The target is the omega subunit of bacterial DNA-directed RNA polymerase.

Target sequence: MARVTVEDCLDNVDNRFQLVMVATQRSRQLARGSRDAQLPWENDKPTVMALREIAAGLVDRSILNEAVEPPAAKPRPEREFND

Starting antibody Fv, numbered sequentially along each chain: VH: QVQLTESGPGLVAPSQSLSITCTVSGFSLTDSTVHWVRQPPGKGLEWLVVIGVAGRETYNSALKSRLSISKDNSKSQVFLKMNSLQTDDTAMYYCARSNYFDYWGQGTTLTVSS VL: DIELTQSPATLSVTPGDSVSLSCRASQSINTNLHWYQQKSHESPRLLIKYASELESGIPSRFSGSGSGTDFTLSINSVETEDFGMYFCQQSKKKPFTFGGGTKLEIK

Predicted complex (target, then binder):
């Protein structure tokens, strides 16, 4: 039975408040599918996966800058091919 | 006020062991990591080891066989031990808080000489 | 191990000049790069954390930029108290490593 603790994560973030911010943002990325997990899923919820990644040092506060990504609206493809 | 203070033996003979203590105040060892960093005279900085909030120890692999770190949260103290000292271990030894080293101790000089 | 290369090794400037110091990482460290000043016989002093975040109590003439592998510390209008050594340090991967330093000296 593997458990991730707050203390395991605190080695890789500035404080408990930052842990909440990083874990929340990372969990949203994983739940929306906008970013891939960096560890194998083990029947984890996105929040648990986020904490595992932080404890392993794979995710850090830098993802908070990624949280400001613009809307991903691509130009609509041309309607019909004349081919 | 956050403070870190190193204390150590100053002069040690080759092949002996170093024991130095970092005493902290103004924060809890359960809230922040503490690192040891050394600086030989006139040279750059070398990271040695960290002890995490839950006591996880991570060593610089180049020195791992000679280093050990521990802490006593209730006394606000972090302890560094280094075995098999050689003259090139002569340096200033610092303890520092967090992964971005926002606070440093004043350092303690270790001279390894016969 | 992640190697940090600082350049130039020495910068000689006149007070009032603006300067930039470079730190390059051997692999991406995202923004896990911190800058320190060390004056003779003193402990290092944190200036910038996480590439661009100015530490409390540090004059606003200091600034940092960069991400990935290329990082810059800038000093706008150098003052006489700014001379000394400047080091960068990465916290992306253990062992944490430091650059070799840039000496800033006043002409």
């Amino acid at each position: 039975m593997a458990r991730v603790t707050v203390e395991d994560c605190l080695d890789n973030v500035d404080n408990r408040f930052q842990l909440v911010m990083v874990a929340t943002q990372r969990s949203r990325q994983l739940a929306r599918g906008s970013r891939d997990a960096q560890l194998p899923w083990e029947n984890d919820k996105p929040t648990v996966m986020a904490l595992r990644e932080i404890a392993a040092g794979l995710v850090d506060r830098s993802i908070l800058n990624e949280a400001v990504e613009p809307p991903a609206a691509k130009p609509r493809p041309e309607r019909e091919f004349n081919d | 006020q956050v403070q870190l203070t190193e204390s150590g033996p100053g002069l040690v003979a080759p092949s002996q062991s170093l024991s130095i203590t970092c005493t902290v105040s103004g924060f809890s060892l359960t809230d922040s990591t503490v690192h040891w960093v050394r600086q030989p005279p006139g040279k750059g900085l070398e990271w040695l080891v960290v002890i995490g909030v839950a006591g996880r120890e991570t060593y610089n692999s180049a020195l791992k066989s000679r280093l050990s770190i521990s802490k006593d949260n209730s006394k606000s103290q972090v302890f560094l031990k280094m075995n098999s000292l050689q003259t090139d271990d002569t340096a200033m030894y610092y303890c520092a808080r967090s992964n971005y080293f926002d606070y440093w101790g004043q350092g303690t000089t270790l001279t390894v000489s016969s | 191990d992640i190697e940090l290369t600082q350049s130039p090794a020495t910068l000689s400037v006149t007070p009032g000049d603006s300067v930039s110091l470079s730190c390059r990482a051997s692999q991406s460290i995202n923004t896990n790069l911190h800058w320190y000043q060390q004056k003779s016989h003193e402990s290092p002093r944190l200036l910038i954390k996480y590439a661009s975040e100015l530490e409390s109590g540090i004059p606003s003439r200091f600034s940092g930029s960069g991400s990935g592998t290329d990082f810059t510390l800038s000093i706008n209008s150098v003052e006489t108290e700014d001379f000394g050594m400047y080091f960068c340090q990465q916290s992306k991967k253990k062992p944490f490593t430091f650059g070799g330093g840039t000496k800033l000296e006043i002409k």

All structures and binding effects here are computed predictions, not measurements.

Let's talk about heavy-chain Asp31Thr/Val53Leu/Tyr100Arg. This trial is predicted to hurt binding relative to the parent, meaning the best design so far. In the parent, Asp31 forms a salt bridge with target Arg16, Val53 rests against target Glu7 and Leu10, and Tyr100 lies on target Asp14. The variant cannot be placed reliably. Losing the salt bridge may contribute, but the three replacements cannot be judged separately.

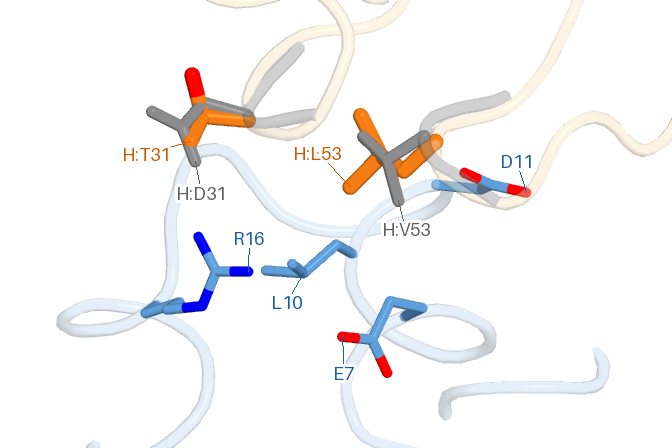
Heavy-chain Val53Leu/Asp31Thr is overlaid on the parent's pose near target Glu7, Leu10, Asp11 and Arg16, with old side chains gray, new ones orange and target residues blue. Each close-up shows one of several predicted models, with close polar atoms joined by dashes; the text follows the consensus of the predictions, so the two can differ.

In the predictions, heavy-chain Ala54Met appears to compromise binding. The small alanine sits against target Glu7. Methionine may be hard to accommodate in this arrangement, though the variant yields no dependable structure to show it.

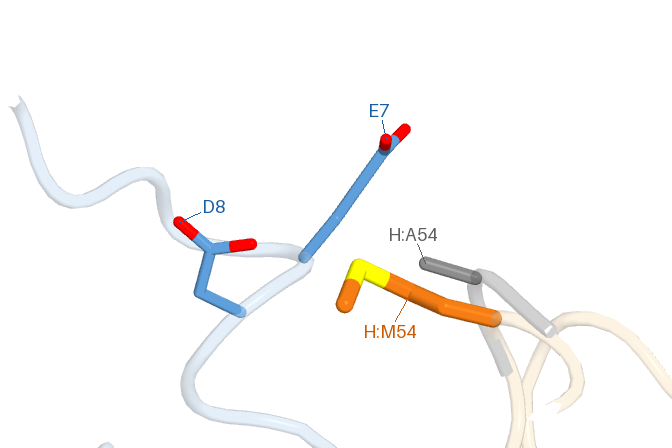
Heavy-chain Ala54Met is shown with target Glu7 and Asp8.

For heavy-chain Arg56Tyr with light-chain Thr31Ala/Glu53Lys, the model expects binding to fall. Thr31 only grazes target Ser62, but Arg56 and Glu53 form salt bridges with target Asp8 and Arg61, respectively. The new contacts are uncertain, although neither a neutral tyrosine nor a positive lysine could preserve its predecessor's charge pair.

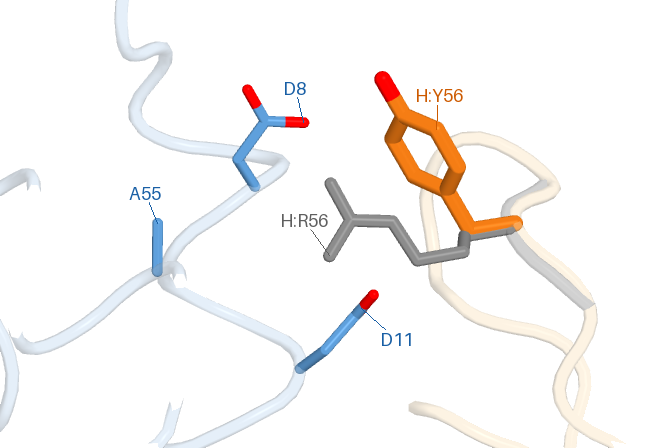
Heavy-chain Arg56Tyr is overlaid on the parent's pose near target Asp8, Asp11 and Ala55.

Heavy-chain Thr33Tyr/Arg56Glu, when placed in the parent, shifts predicted binding unfavorably. A bulky ring replaces the threonine touching target Asp11, and an acid replaces the partner of target Asp8. Crowding and repulsion are both plausible, but the variant's position is unresolved.

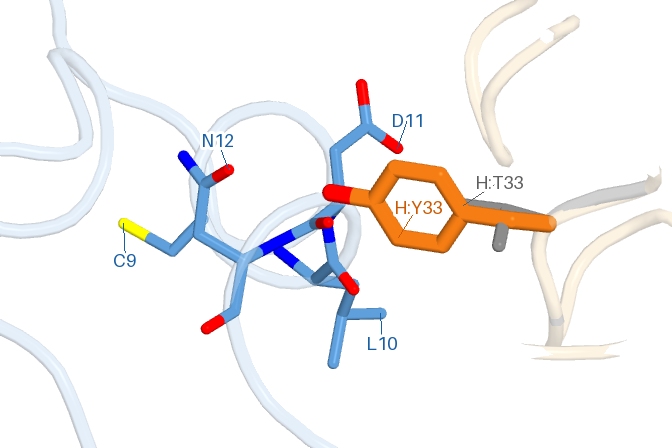
Heavy-chain Thr33Tyr is overlaid on the parent's pose near target Cys9 through Asn12.

Consider heavy-chain Gly52Ser/Val53Phe with light-chain Glu53Tyr, which is predicted to hurt binding. Gly52 skims target Asp11, to which the Val53 backbone hydrogen-bonds. The trial enlarges both loop residues and also removes the light-chain charge paired with target Arg61. Without a trustworthy pose, either could be responsible.

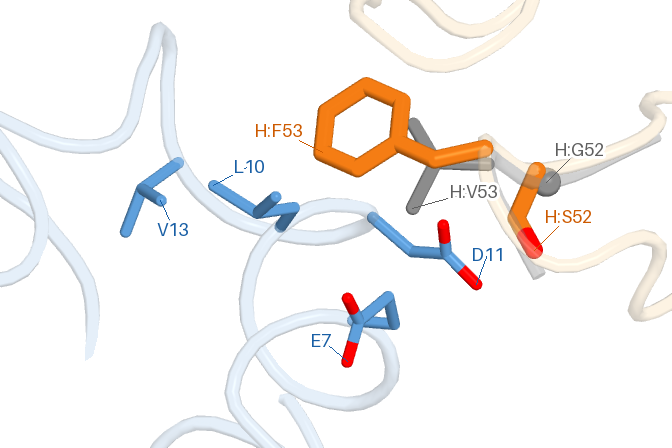
Heavy-chain Val53Phe/Gly52Ser is overlaid on the parent's pose near target Glu7, Leu10, Asp11 and Val13.

As modelled, heavy-chain Asp31Leu/Gly52Asp with light-chain Glu53Pro appears to compromise binding. The acids paired with target Arg16 and Arg61 both disappear, while a new acid arrives near target Asp11. That suggests poorer charge matching, though no clear binding geometry emerges.

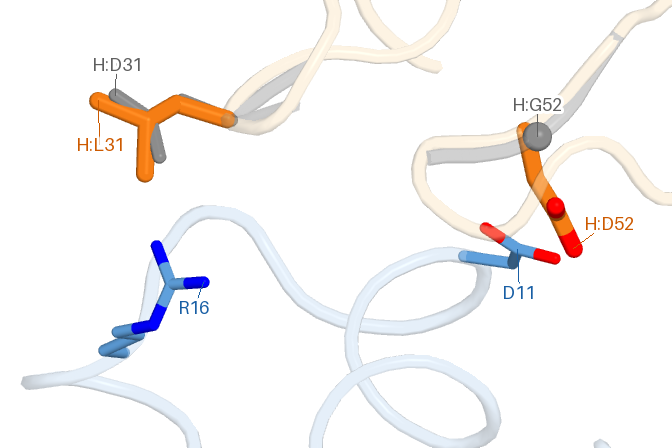
Heavy-chain Asp31Leu/Gly52Asp is overlaid on the parent's pose near target Asp11 and Arg16.

For heavy-chain Ala54Met/Asn99Phe, the model expects binding to rise sharply, and this becomes the parent. Asn99 hydrogen-bonds to the backbone of target Asp11, whereas Phe99 lies across target Asn12, Val13 and Asp14 and bonds to Asp14 through its own backbone. Met54 reaches target Val6 and Leu10 as well as Glu7.

The pose shifts too. Heavy-chain Thr33 leaves target Asp11 to hydrogen-bond with Asp14, heavy-chain Arg56 gains a salt bridge to target Glu7, and heavy-chain Val53 releases target Glu7 and Asp11. Since Ala54Met alone is unfavorable, Phe99 seems to make the difference, perhaps by covering this target loop with its ring. Whether it needs Met54's help is untested.

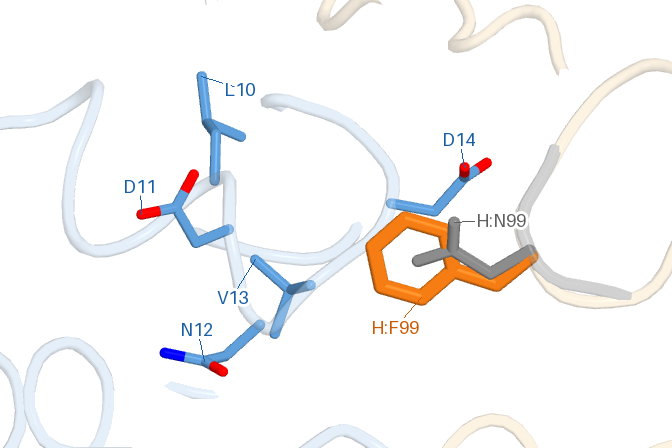
Heavy-chain Asn99Phe is shown near target Leu10 through Asp14, with the old binder overlaid on the new pose.

Heavy-chain Phe99Ile, when placed in this parent, shifts predicted binding strongly for the worse. The ring spanning target Asn12 to Asp14 is gone, and the pose becomes uncertain. Hydrophobicity alone seems insufficient: a shorter, branched side chain probably cannot cover the same surface.

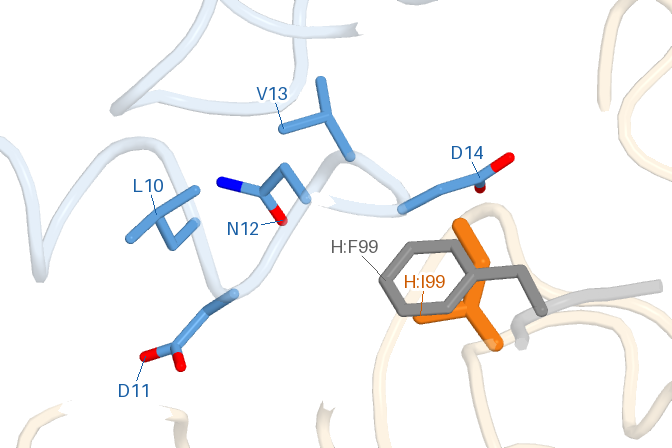
Heavy-chain Phe99Ile is shown with target Leu10 through Asp14.

Let's turn to heavy-chain Phe99Lys/Tyr100Thr with light-chain Tyr50Trp. It is predicted to hurt binding badly. In the parent, Tyr100 only brushes target Asp14 and Gln18, while Tyr50 leans on target Arg61. The new contacts cannot be assigned. Losing the Phe99 ring is a natural suspect after the previous trial, but its effect is not isolated here.

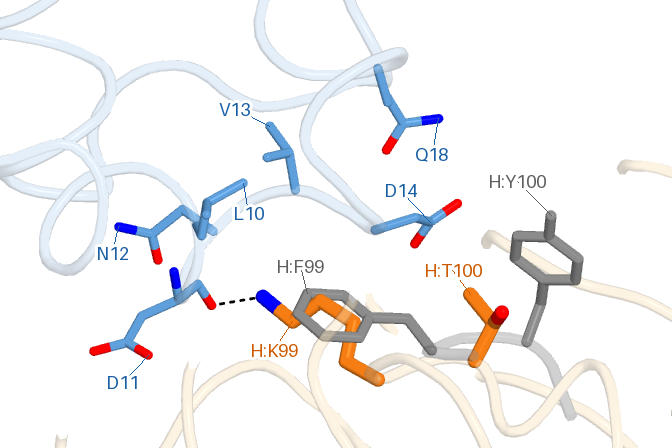
Heavy-chain Phe99Lys/Tyr100Thr is shown with target Leu10 through Asp14 and Gln18.

In the predictions, heavy-chain Thr33Ile with light-chain Asn30Tyr/Asn32Met appears to compromise binding severely. Asn30 has little target contact, but Thr33 and Asn32 hydrogen-bond to target Asp14 and Asp60, respectively. Their nonpolar replacements cannot supply those bonds, which may explain why the variant finds no settled position.

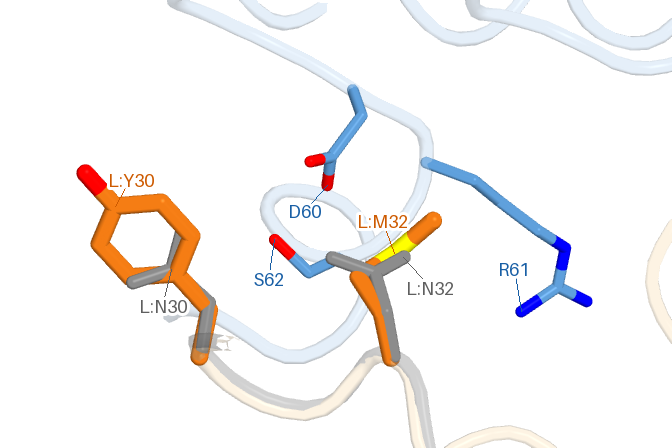
Light-chain Asn32Met/Asn30Tyr is overlaid on the parent's pose near target Asp60, Arg61 and Ser62.

For heavy-chain Gly52Asn, the model expects binding to rise, and the replacement is carried forward. Glycine makes no consistent contact, whereas asparagine hydrogen-bonds to the backbone of target Leu10. Heavy-chain Asp31 and Val53 also gain contacts with target Asn15, suggesting that the amide helps seat the loops. The earlier serine and aspartate at this position came with other replacements in a different parent, so they offer no clean comparison.

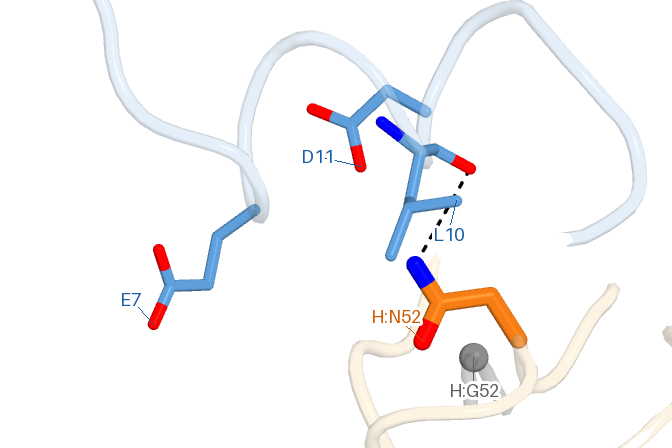
Heavy-chain Gly52Asn is shown with target Glu7, Leu10 and Asp11.

Placing heavy-chain Asp31Glu/Thr33Ala and light-chain Tyr50His in the parent shifts predicted binding far downward. Asp31 bonds to target Asn15 through its backbone, which glutamate could in principle retain. Alanine, however, lacks the hydroxyl that bonds to target Asp14, and histidine offers less surface than the tyrosine lying against target Arg61 and Ser62. These are only candidate causes, since the variant's pose is unreliable.

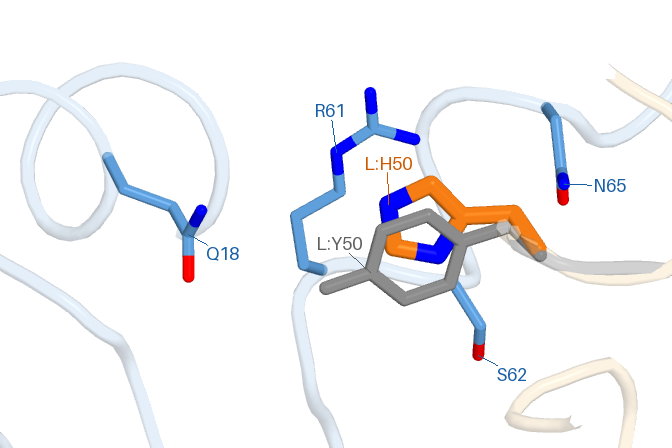
Light-chain Tyr50His is overlaid on the parent's pose near target Gln18, Arg61, Ser62 and Asn65.

Now take heavy-chain Met54Leu/Tyr100Ala with light-chain Lys92Arg. It is predicted to help binding, and all three replacements join the parent. Leucine touches target Glu7 and Leu10 just as methionine does, and neither residue at heavy-chain 100 keeps a lasting contact. Arginine preserves lysine's salt bridge to target Asp60 and its hydrogen bond to the backbone of target Gly57. The contacts therefore do not explain the gain.

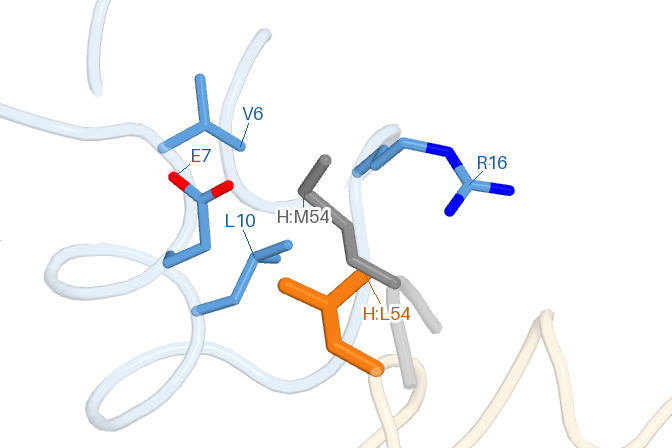
Heavy-chain Met54Leu is shown with target Val6, Glu7, Leu10 and Arg16.

As modelled, heavy-chain Arg56Glu appears to compromise binding severely. Arginine forms salt bridges with target Asp8 and Asp11 and hydrogen-bonds to the backbone of target Glu7. Glutamate loses these bonds and puts its negative charge beside Glu7, while heavy-chain Asn52 loses its bond to target Leu10. Light-chain Lys94 picks up a salt bridge to target Asp11, but this apparently cannot offset placing an acid against an acidic helix.

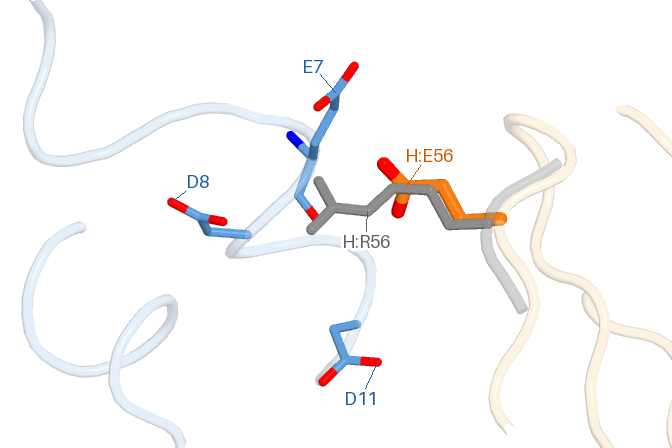
Heavy-chain Arg56Glu is shown with target Glu7, Asp8 and Asp11.

For heavy-chain Thr33Val, the model expects binding to fall. Valine has nearly threonine's shape, with a methyl in place of the hydroxyl, so it still touches target Asp14 but loses the hydrogen bond. This points to the hydroxyl as useful, although distant contacts also rearrange, including loss of the salt bridge between light-chain Arg92 and target Asp60.

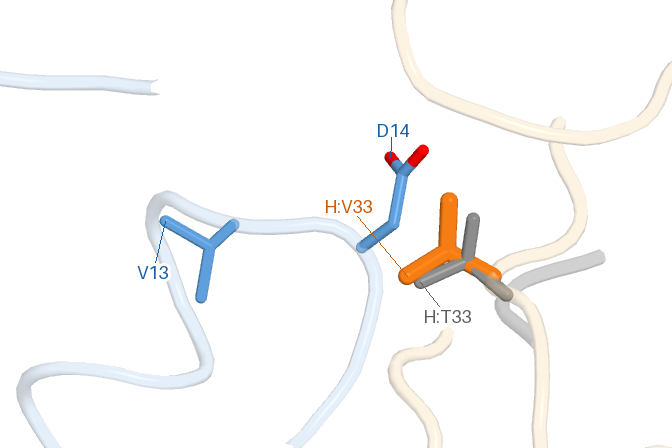
Heavy-chain Thr33Val is shown with target Val13 and Asp14.

Heavy-chain Phe99Met with light-chain Asn32Leu, when placed in the parent, shifts predicted binding unfavorably. Methionine keeps the contacts with target Val13 and Asp14 but misses Asn12. Leucine trades a hydrogen bond to target Asp60 for simple packing against Asp60 and Arg61. Either loss could account for the decline.

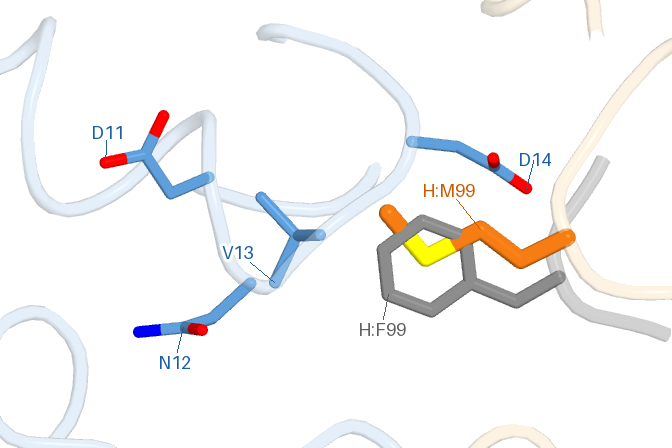
Heavy-chain Phe99Met is shown with target Asp11 through Asp14.

Let's talk about heavy-chain Asp31Gln. It leaves predicted binding about where it was, and the parent is kept. Both residues hydrogen-bond to target Asn15 through their backbone, which probably explains the tolerance. The starting salt bridge to target Arg16 is already absent from this parent.

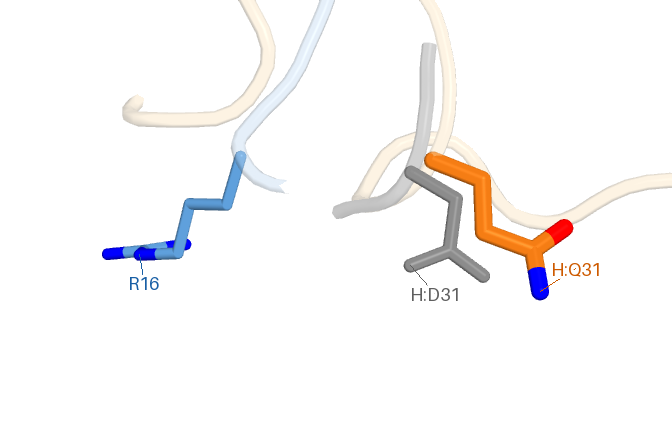
Heavy-chain Asp31Gln is shown with target Arg16.

The best design carries heavy-chain Gly52Asn/Ala54Leu/Asn99Phe/Tyr100Ala and light-chain Lys92Arg. It is predicted to bind far better than the start, with a confidently modelled interface.

Final sequence: VH: QVQLTESGPGLVAPSQSLSITCTVSGFSLTDSTVHWVRQPPGKGLEWLVVINVLGRETYNSALKSRLSISKDNSKSQVFLKMNSLQTDDTAMYYCARSFAFDYWGQGTTLTVSS VL: DIELTQSPATLSVTPGDSVSLSCRASQSINTNLHWYQQKSHESPRLLIKYASELESGIPSRFSGSGSGTDFTLSINSVETEDFGMYFCQQSRKKPFTFGGGTKLEIK

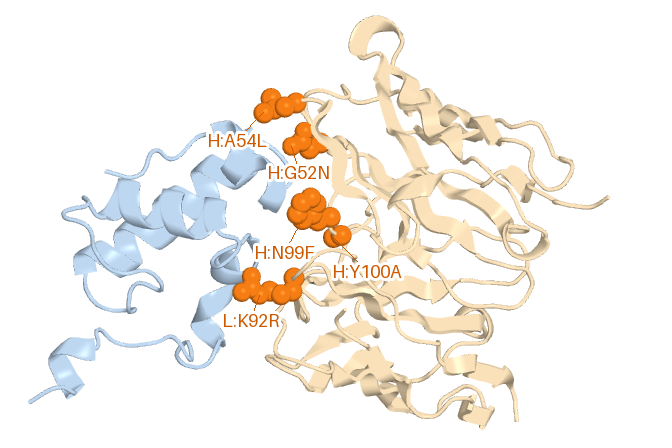
The final complex is shown with the target pale blue, the binder pale orange and side chains that differ from the start as orange spheres.

For this target, the predictions most clearly favor four heavy-chain features: a phenylalanine ring at 99 across target Asn12 to Asp14, a positive arginine at 56 facing target Asp8 and Asp11, an amide at 52 reaching the backbone of target Leu10, and a small hydroxyl-bearing residue at 33 for target Asp14. Leucine at heavy-chain 54 fits against target Glu7 and Leu10, though its own contribution is not isolated. In the final pose, heavy-chain 100 can be small and heavy-chain 31 need not be charged.

The light-chain evidence comes from combined replacements and is less certain. It favors a positive residue at 92 and a hydrogen-bond donor at 32 for target Asp60, with Tyr50 and Glu53 meeting target Arg61. The predictions argue against an acid at heavy-chain 56, against giving up the ring at heavy-chain 99, and against nonpolar replacements for side chains that hydrogen-bond to the target's aspartates.